A tryptophan on a target loop, a few residues along from a histidine, offers a binder a broad aromatic face to cover. The target is a DUF4326 domain-containing protein from Nocardia, and the site also takes in a short strand and another tryptophan. The binder is a nanobody, numbered sequentially rather than by an antibody scheme. Every structure here is predicted, and every verdict on binding is computed from those models, not measured.

Target sequence: MPKRVQLTHDQSWNADDRTVIVAEPSRWANPFRAGAHPGATRAAVTDQFRDWLIYSDDAKAAATRAALPELRGMDLACWCAPGSPCHGDVLLALANDENEDRAAG

Starting nanobody: EVQLAESGGGLVEPGGSLRLSCAASGRTSSIKIMGWGRQAPGKQRELVATIDMFGGTYYVDSVKGRFTISRDNAKNTVYLQMNSLKPEDTAVYYCNALYMDYGGRARSSWGQGTQVTVSS

Modelled complex:
């Protein structure tokens, strides 16, 4: 089962080729930064990421959306603590909840 | 690719000190965590100490209070200051880095190792 993993000191020595880093400067990084202004909570920027990735006309959003199949089955690594809101959870869900054979073909 | 080069190993008496250096080259901006592992003859490699890109550190319990890891960002170099050395610290010490490859995948790189021998 693919999962979101935290980049931790004790996991770094056993890097698995099934793990994609989604933290900066990765192409998968969240362009909405927590703490950039009042109200930019981790939950808020995660929600912004979800909406941007799904609905935005932005060229980067469209390219990221089109590349989501590359993440299917991969563990996604970021600095966020387990259980904290994270854009990695959005990527994990969108890459793995596609039930359409067309998207895989 | 990230290449790692260790130095600073040697022979030291119990209670002595050594400072290991590890210089990183290549795609150094992609490194997330650097540190040190060690392998004694006939044993598995074990993690010793690490430092992340934010300055956070980790130490295995057996070296806590005796070893200090630090980083010189300008030189892409990490250091391991080893004080109060014991015969049990005798091992080949390997520098290690976790980095992101061009495809976004997590990768580990290990250096060639430097011998540390603690003996009377």
């Amino acid at each position: 089962m693919p999962k979101r993993v935290q980049l931790t000191h004790d996991q770094s020595w056993n890097a698995d080729d099934r793990t994609v880093i989604v933290a900066e400067p990765s192409r998968w990084a969240n362009p909405f930064r927590a703490g950039a202004h009042p109200g930019a909570t981790r939950a808020a920027v995660t929600d912004q990421f979800r909406d941007w990735l799904i609905y935005s006309d932005d060229a980067k959003a469209a390219a990221t959306r089109a590349a989501l199949p590359e993440l299917r089955g991969m563990d996604l690594a970021c600095w966020c603590a387990p259980g904290s809101p994270c854009h990695g959870d959005v990527l994990l869900a969108l890459a793995n909840d596609e039930n359409e054979d067309r998207a895989a073909g | 690719e990230v290449q790692l080069a260790e130095s600073g190993g040697g022979l030291v008496e119990p209670g002595g000190s050594l400072r290991l250096s590890c210089a990183a080259s290549g795609r150094t901006s992609s490194i997330k965590i650097m540190g040190w592992g060690r392998q004694a003859p006939g044993k598995q490699r074990e993690l010793v100490a690490t430092i992340d890109m934010f300055g956070g550190t980790y130490y295995v319990d057996s070296v806590k209070g005796r070893f200090t890891i630090s980083r010189d960002n300008a030189k892409n170099t990490v250091y391991l200051q080893m004080n109060s050395l014991k015969p049990e610290d005798t091992a080949v010490y390997y520098c290690n880095a976790l980095y992101m490859d061009y495809g976004g995948r997590a990768r580990s790189s290990w250096g060639q190792g430097t011998q540390v021998t603690v003996s009377s």

In the starting model, the binder's framework and CDR3 cover target W13, while CDR2 meets target H9 and shares target W79 with CDR1. CDR3 also forms backbone hydrogen bonds with the target's T19 to I21 strand. All mutations are in the binder, and each variant is built on, and compared with, the best design so far.

Problem: What does T50->N/A106->I do, in CDR2 and CDR3?

Solution: Computed binding falls sharply, and no reliable pose emerges. T50 had packed against and hydrogen-bonded to target H9, while A106 lay on target T19 and I21, pairing its backbone with T19. Isoleucine may crowd the strand, but losing the threonine could matter just as much.

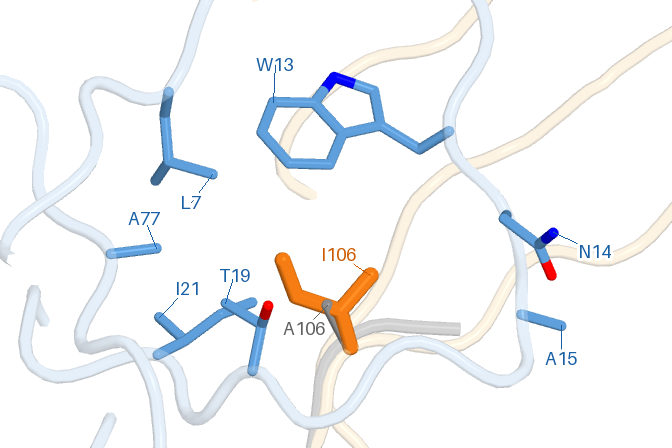
A106->I near target T19 and I21, with the old side chain gray, the new one orange and target residues blue. These views use one predicted model apiece and draw its polar contacts as dashes; some don't hold up in repeat predictions, and the text doesn't count them.

Problem: How does D52->K/A106->S fare, again in CDR2 and CDR3?

Solution: It is predicted to be severely damaging, leaving the binder's placement uncertain. The pair reverses a charge beside target W79 and adds a hydroxyl where alanine's methyl met target T19 and I21. Either could be responsible.

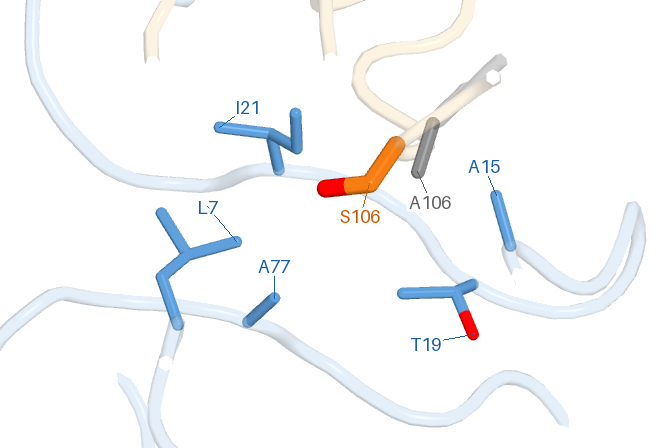
A106->S laid onto the earlier design's pose, near target T19 and I21.

Problem: What follows from F54->K in CDR2 together with M100->I/G104->D/S108->R in CDR3?

Solution: The variant comes out far behind in the prediction, without a convincing complex. Originally F54 rested on target W79, M100 on target I21, P25 and S26, and G104 and S108 hydrogen-bonded to the backbone of target I21 and S12, respectively. With several new charges arriving together, no single cause stands out.

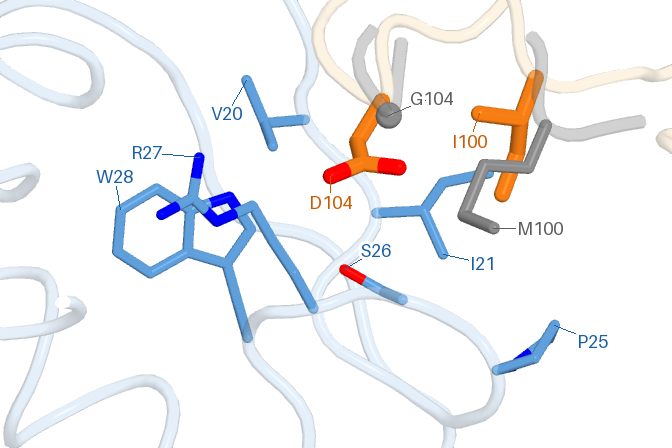
G104->D and M100->I, with target I21, P25, S26 and W28.

Problem: What about S108->F alone, late in CDR3?

Solution: Computed binding drops steeply, and the pose becomes unreliable. Phenylalanine cannot replace serine's hydrogen bond to the backbone of target S12, and its rigid ring may fit poorly against that loop.

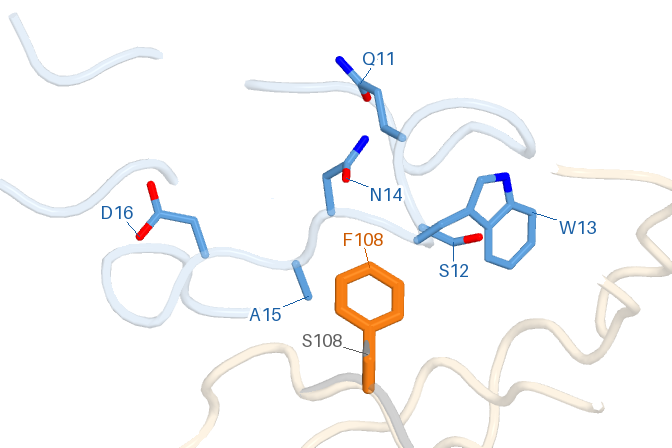
S108->F laid onto the earlier design's pose, beside target S12, W13 and N14.

Problem: Does Y99->H in CDR3 make a difference?

Solution: It is predicted to be advantageous and is carried forward. Both rings only graze target I21. Elsewhere, binder G103 gains a backbone hydrogen bond to target W28, while binder S108 loses its bond to target S12. The benefit may therefore be indirect, through the shape of CDR3.

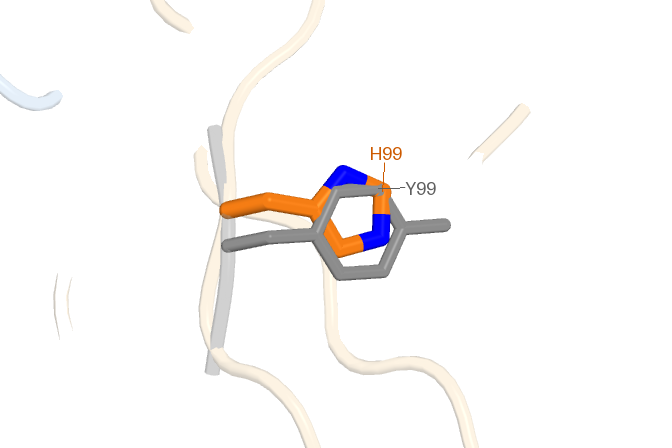
Y99->H, with no target residue close enough to be drawn.

Problem: How does the CDR3 pair M100->I/G104->D do in this new setting?

Solution: The prediction puts it far behind, with no dependable pose, so these mutations are damaging even without F54->K and S108->R. Branched isoleucine may not follow methionine's path across target I21, P25 and S26. Alternatively, aspartate may disturb the backbone pairing with target I21.

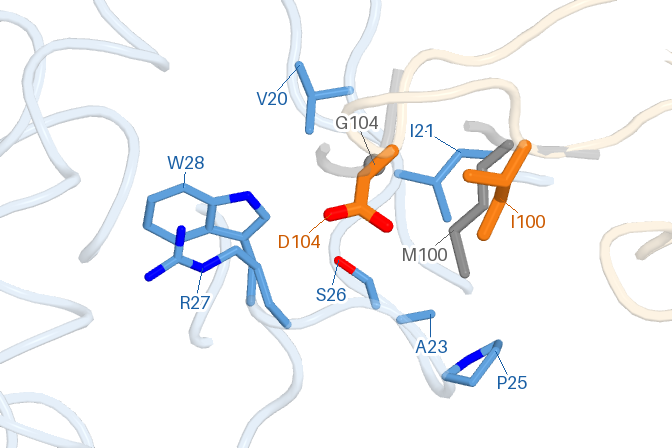
G104->D and M100->I near target V20, I21, P25 and S26.

Problem: What happens with L98->F/G104->T, both in CDR3?

Solution: Computed binding goes down heavily, and the binder finds no settled position. L98 had only brushed target L7, A15 and I21, while G104 bonded to the I21 backbone. Both replacements add bulk that this part of the interface may not accommodate.

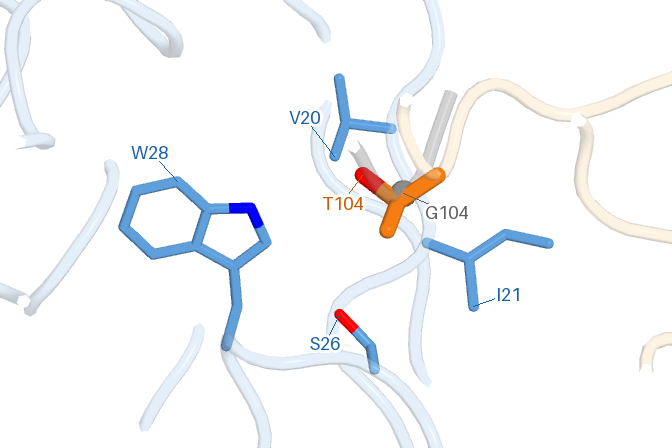
G104->T beside target V20, I21, S26 and W28.

Problem: What comes of S29->F/I33->Y/G56->H/R105->H, spread over all three CDRs?

Solution: The set is predicted to be strongly damaging. I33 had packed on target W79, whereas Y33 lies against target H9 and S12 and bonds to the S12 backbone. H105 keeps arginine's bond to the target D17 backbone but trades target M74 for V20. Positions 29 and 56 remain marginal. The new contacts may not compensate for those lost at target W79 and M74.

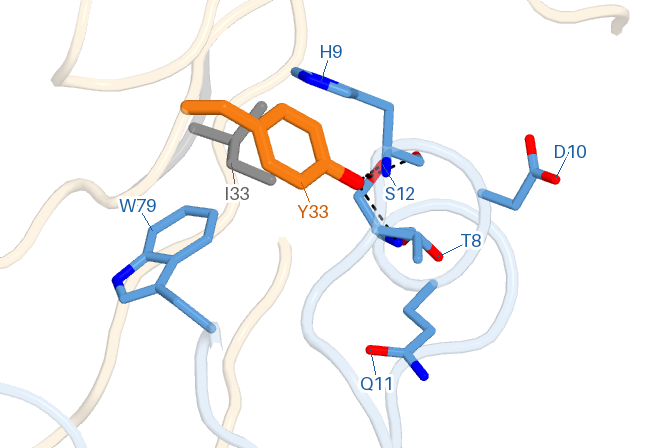
I33->Y among target H9, S12 and W79.

Problem: How does S108->L in CDR3 compare?

Solution: It comes out far behind in the prediction and yields no trustworthy pose. Serine now only skims target W13 and A15, so lost contacts explain little. As with phenylalanine, a bulky, wholly nonpolar side chain may be unwelcome beside the loop's polar backbone.

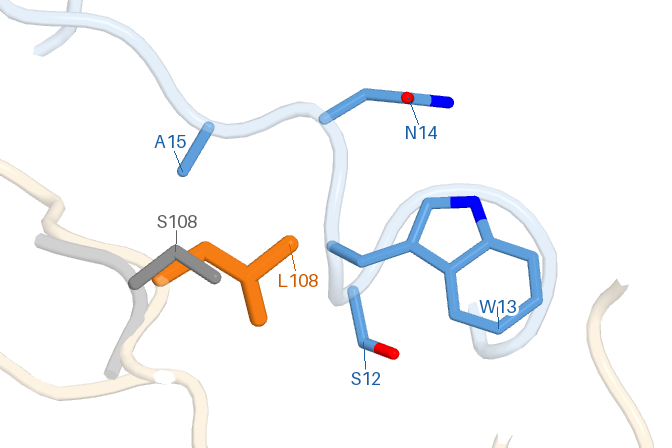
S108->L laid onto the earlier design's pose, near target W13 and A15.

Problem: What is the effect of T57->A in CDR2?

Solution: It is predicted to be tolerated, with no clear gain, and is not kept. Either residue hardly reaches target H9. Farther away, binder S108 regains its bond to the target S12 backbone, and binder R107 loses a salt bridge with target D17.

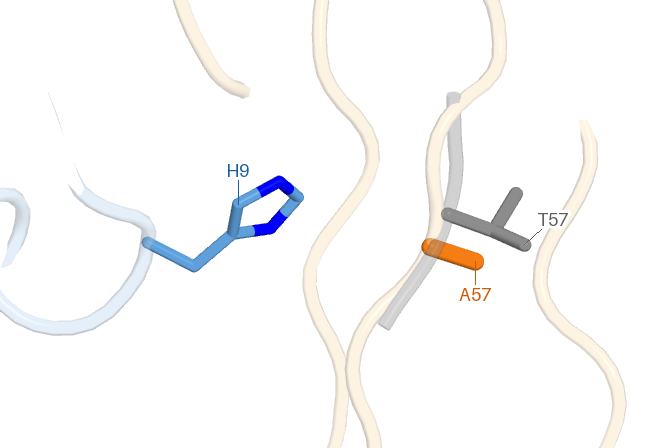
T57->A near target H9.

Problem: Where does Y58->D/A106->K, in CDR2 and CDR3, leave the design?

Solution: Far behind in computed binding, and without a credible pose. The pair removes a ring from target H9 and puts a long, charged side chain where alanine fitted against target T19 and I21. Crowding at the strand is plausible, though not isolated here.

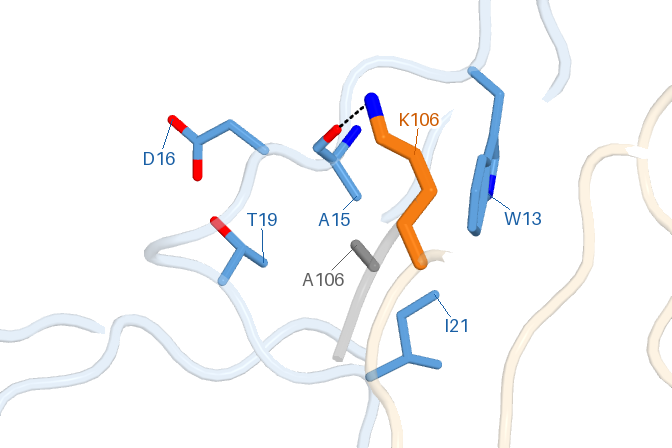
A106->K with target D16, T19 and I21.

Problem: What does G104->A/S108->T do in CDR3?

Solution: Computed binding goes up, and both mutations are kept. Each adds just a methyl group. A104 preserves the backbone bond to target I21, and T108 bonds to the target S12 backbone, which serine had stopped doing. Binder R45 now packs on target W13, although binder G103 loses its bond to target W28. Modest additions may steady the loop, but the credit cannot be divided.

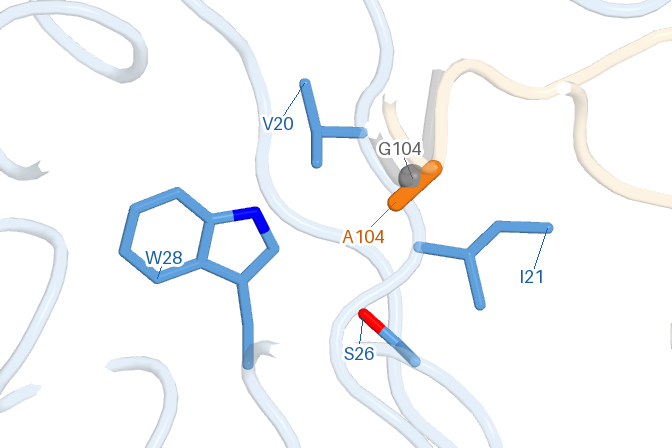
G104->A near target V20, I21, S26 and W28.

Problem: How does K32->Y in CDR1 turn out?

Solution: It comes out far ahead in the prediction and joins the best design so far. Lysine had packed on target I21 and W79 and bonded to the E24 backbone. Tyrosine keeps that packing, extends it to target L7, A23, E24 and P25, and hydrogen-bonds to the backbone of A23 and S26 instead. Its ring likely fills a largely nonpolar hollow while its hydroxyl satisfies the backbone at the rim.

Contacts around target W13 shift too, with binder L98, A106 and T108 engaging it as R45 and L47 withdraw. Binder I33 also leaves target S12.

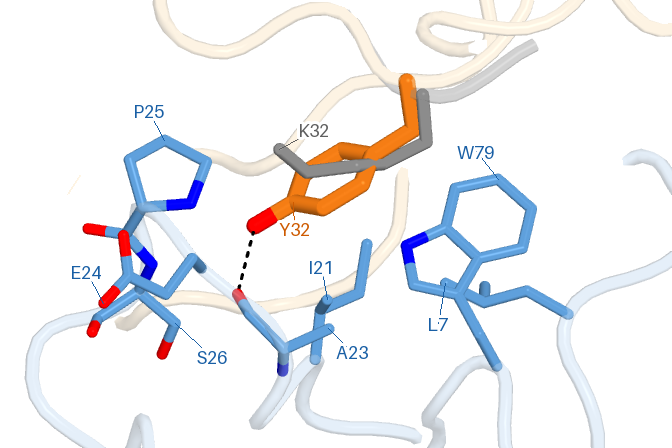
K32->Y among target L7, I21, A23, E24, P25, S26 and W79.

Problem: What about Y58->K in CDR2?

Solution: Computed binding stays about level, so tyrosine remains. Lysine still packs on target H9, and adds packing and a salt bridge with target D10. Exposed charge pairs often gain little because they must compete with water, which may be the case here.

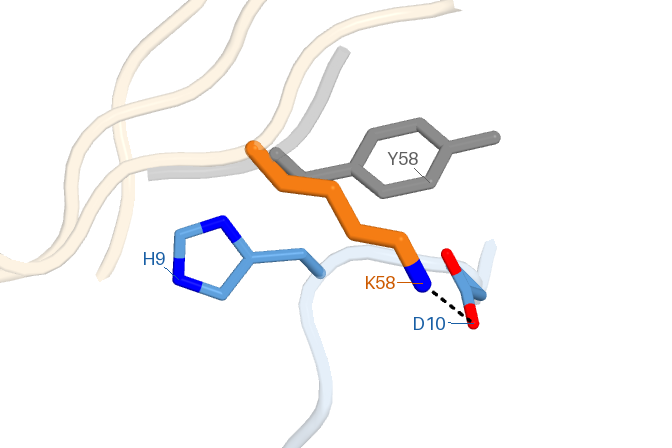
Y58->K beside target H9 and D10.

Problem: How does the design respond to F54->P in CDR2?

Solution: The mutation is predicted to be damaging. Phenylalanine packed on target W79, whereas proline makes no consistent contact with the target. The lost aromatic packing is the simplest explanation, though proline may also reshape the loop.

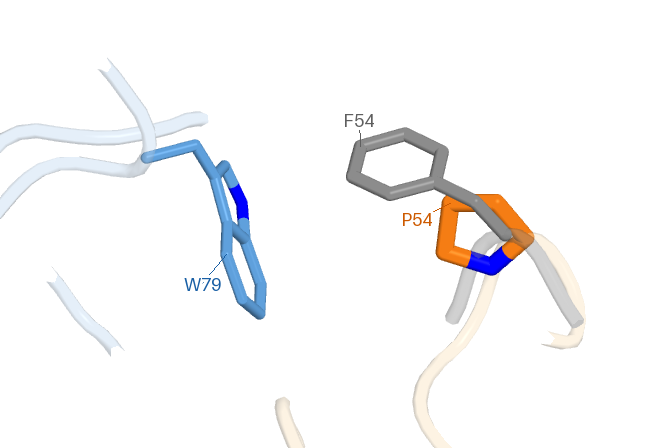
F54->P near target W79.

Problem: What results from Y32->P/F54->H/Y58->F/A106->S, across the three CDRs?

Solution: Computed binding goes down a long way. P32 only grazes target I21, E24 and P25, giving up tyrosine's packing and hydrogen bonds. H54 bonds to target E24, and both it and binder M53 leave target W79. F58 packs on target H9 and D10. S106 keeps the backbone pairing with target T19 and adds a bond to the D16 backbone, but stops packing on W13 and T19. Given the earlier gain from Y32, its removal probably contributes heavily.

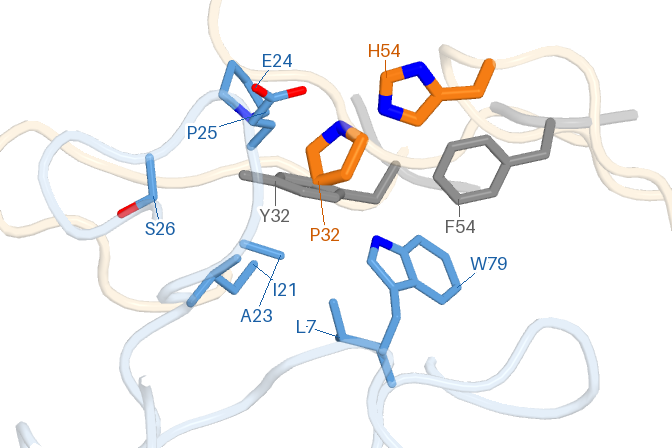
Y32->P and F54->H, with target I21, E24, P25 and W79.

Problem: What does T108->K do in CDR3?

Solution: It is predicted to be tolerated but brings no advantage, and is left aside. Lysine, like threonine, bonds to the backbone of target W13, although the backbone-to-backbone bond disappears. Size alone therefore seems not to explain the phenylalanine and leucine results. Flexibility and a polar tip may help, though the surrounding design has also changed.

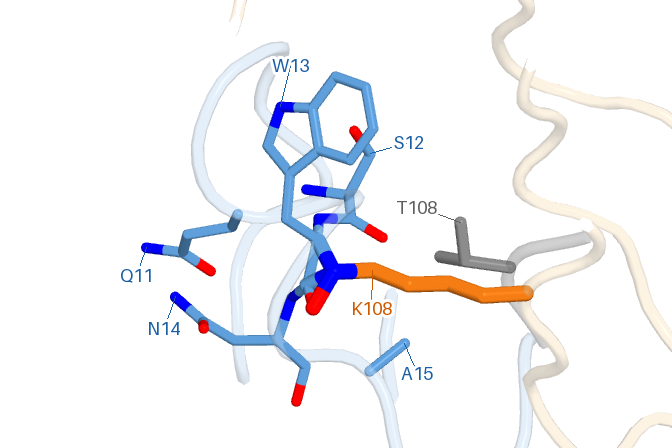
T108->K alongside target S12, W13 and N14.

Problem: How does G56->D in CDR2 fare with N96->F/H99->W/G103->L in CDR3?

Solution: The variant comes out ahead in the prediction, and the whole set is retained. N96 had no lasting target contact by this stage, whereas F96 packs on target S12 and W13. Positions 56, 99 and 103 still only brush target H9, I21 and V20, respectively. Binder R45 and L47 return to target W13 and I33 to target S12, while binder L98, A106 and T108 lose their earlier interactions with W13. Aromatic packing by F96 is an appealing explanation, but no variant tests it alone.

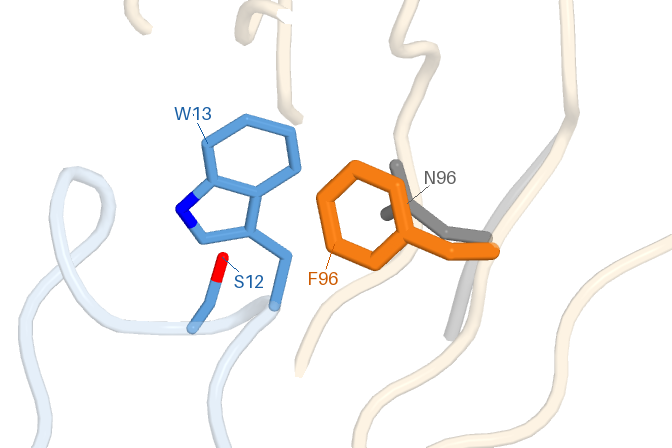
N96->F against target S12 and W13.

Problem: What happens with Y58->H in CDR2 and L98->Y/A104->F/T108->D in CDR3?

Solution: The combination is predicted to be very damaging. F104 keeps the backbone bond to target I21 and reaches target S26, R27 and W28, while Y98 bonds to the target S12 backbone and packs on W13. However, H58 loses target D10, D108 gives up threonine's hold on target W13 and A15, and binder Y32 loses target A23 and E24. The added rings may be shifting the binder away from more valuable contacts.

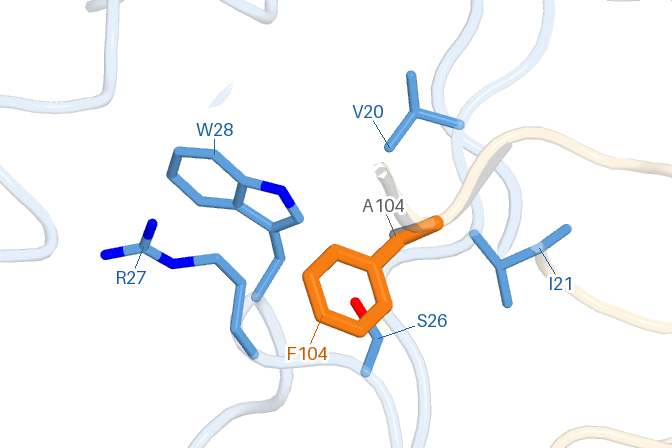
A104->F near target I21, S26, R27 and W28.

The best design overall differs from the start by K32->Y/G56->D/N96->F/Y99->W/G103->L/G104->A/S108->T. It comes out far ahead of the starting nanobody in computed binding, with a confidently predicted interface.

Final nanobody: EVQLAESGGGLVEPGGSLRLSCAASGRTSSIYIMGWGRQAPGKQRELVATIDMFGDTYYVDSVKGRFTISRDNAKNTVYLQMNSLKPEDTAVYYCFALWMDYLARARTSWGQGTQVTVSS

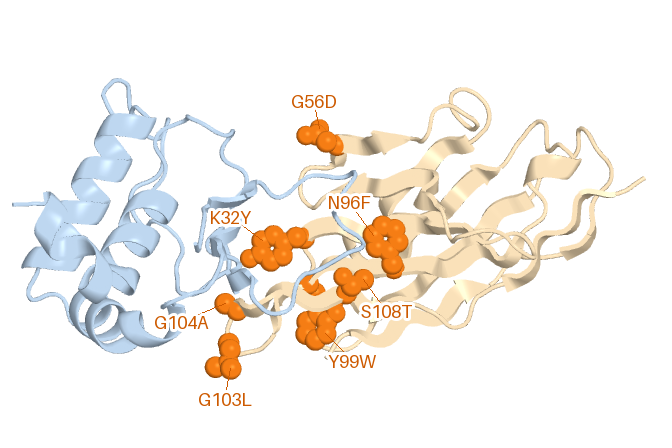
The whole final complex, with the target pale blue, the binder pale orange and side chains that differ from the start as orange spheres.

For this target, the predictions most clearly favor tyrosine at binder position 32, packed among target L7, I21, P25 and W79 and bonded to the nearby backbone. They also favor nonpolar cover for both target tryptophans: binder I33, M53 and F54 on W79, and binder F96 with framework R45, L47 and W110 on W13. Target H9 takes hydrogen bonds from binder T50 and D52, while binder position 58 accepts tyrosine or lysine.

Along the target strand, the favored CDR3 has alanines at 104 and 106 pairing their backbones with I21 and T19, and M100 reaching across to P25 and S26. Larger residues at 104 or 106 appear only in losing combinations, so they are suspect rather than individually ruled out. Binder position 108 suits a side chain that can hydrogen-bond to the target's W13 loop, such as threonine or lysine. The predictions argue against phenylalanine or leucine there, against proline at 54, and against adding contacts at the expense of those made by Y32.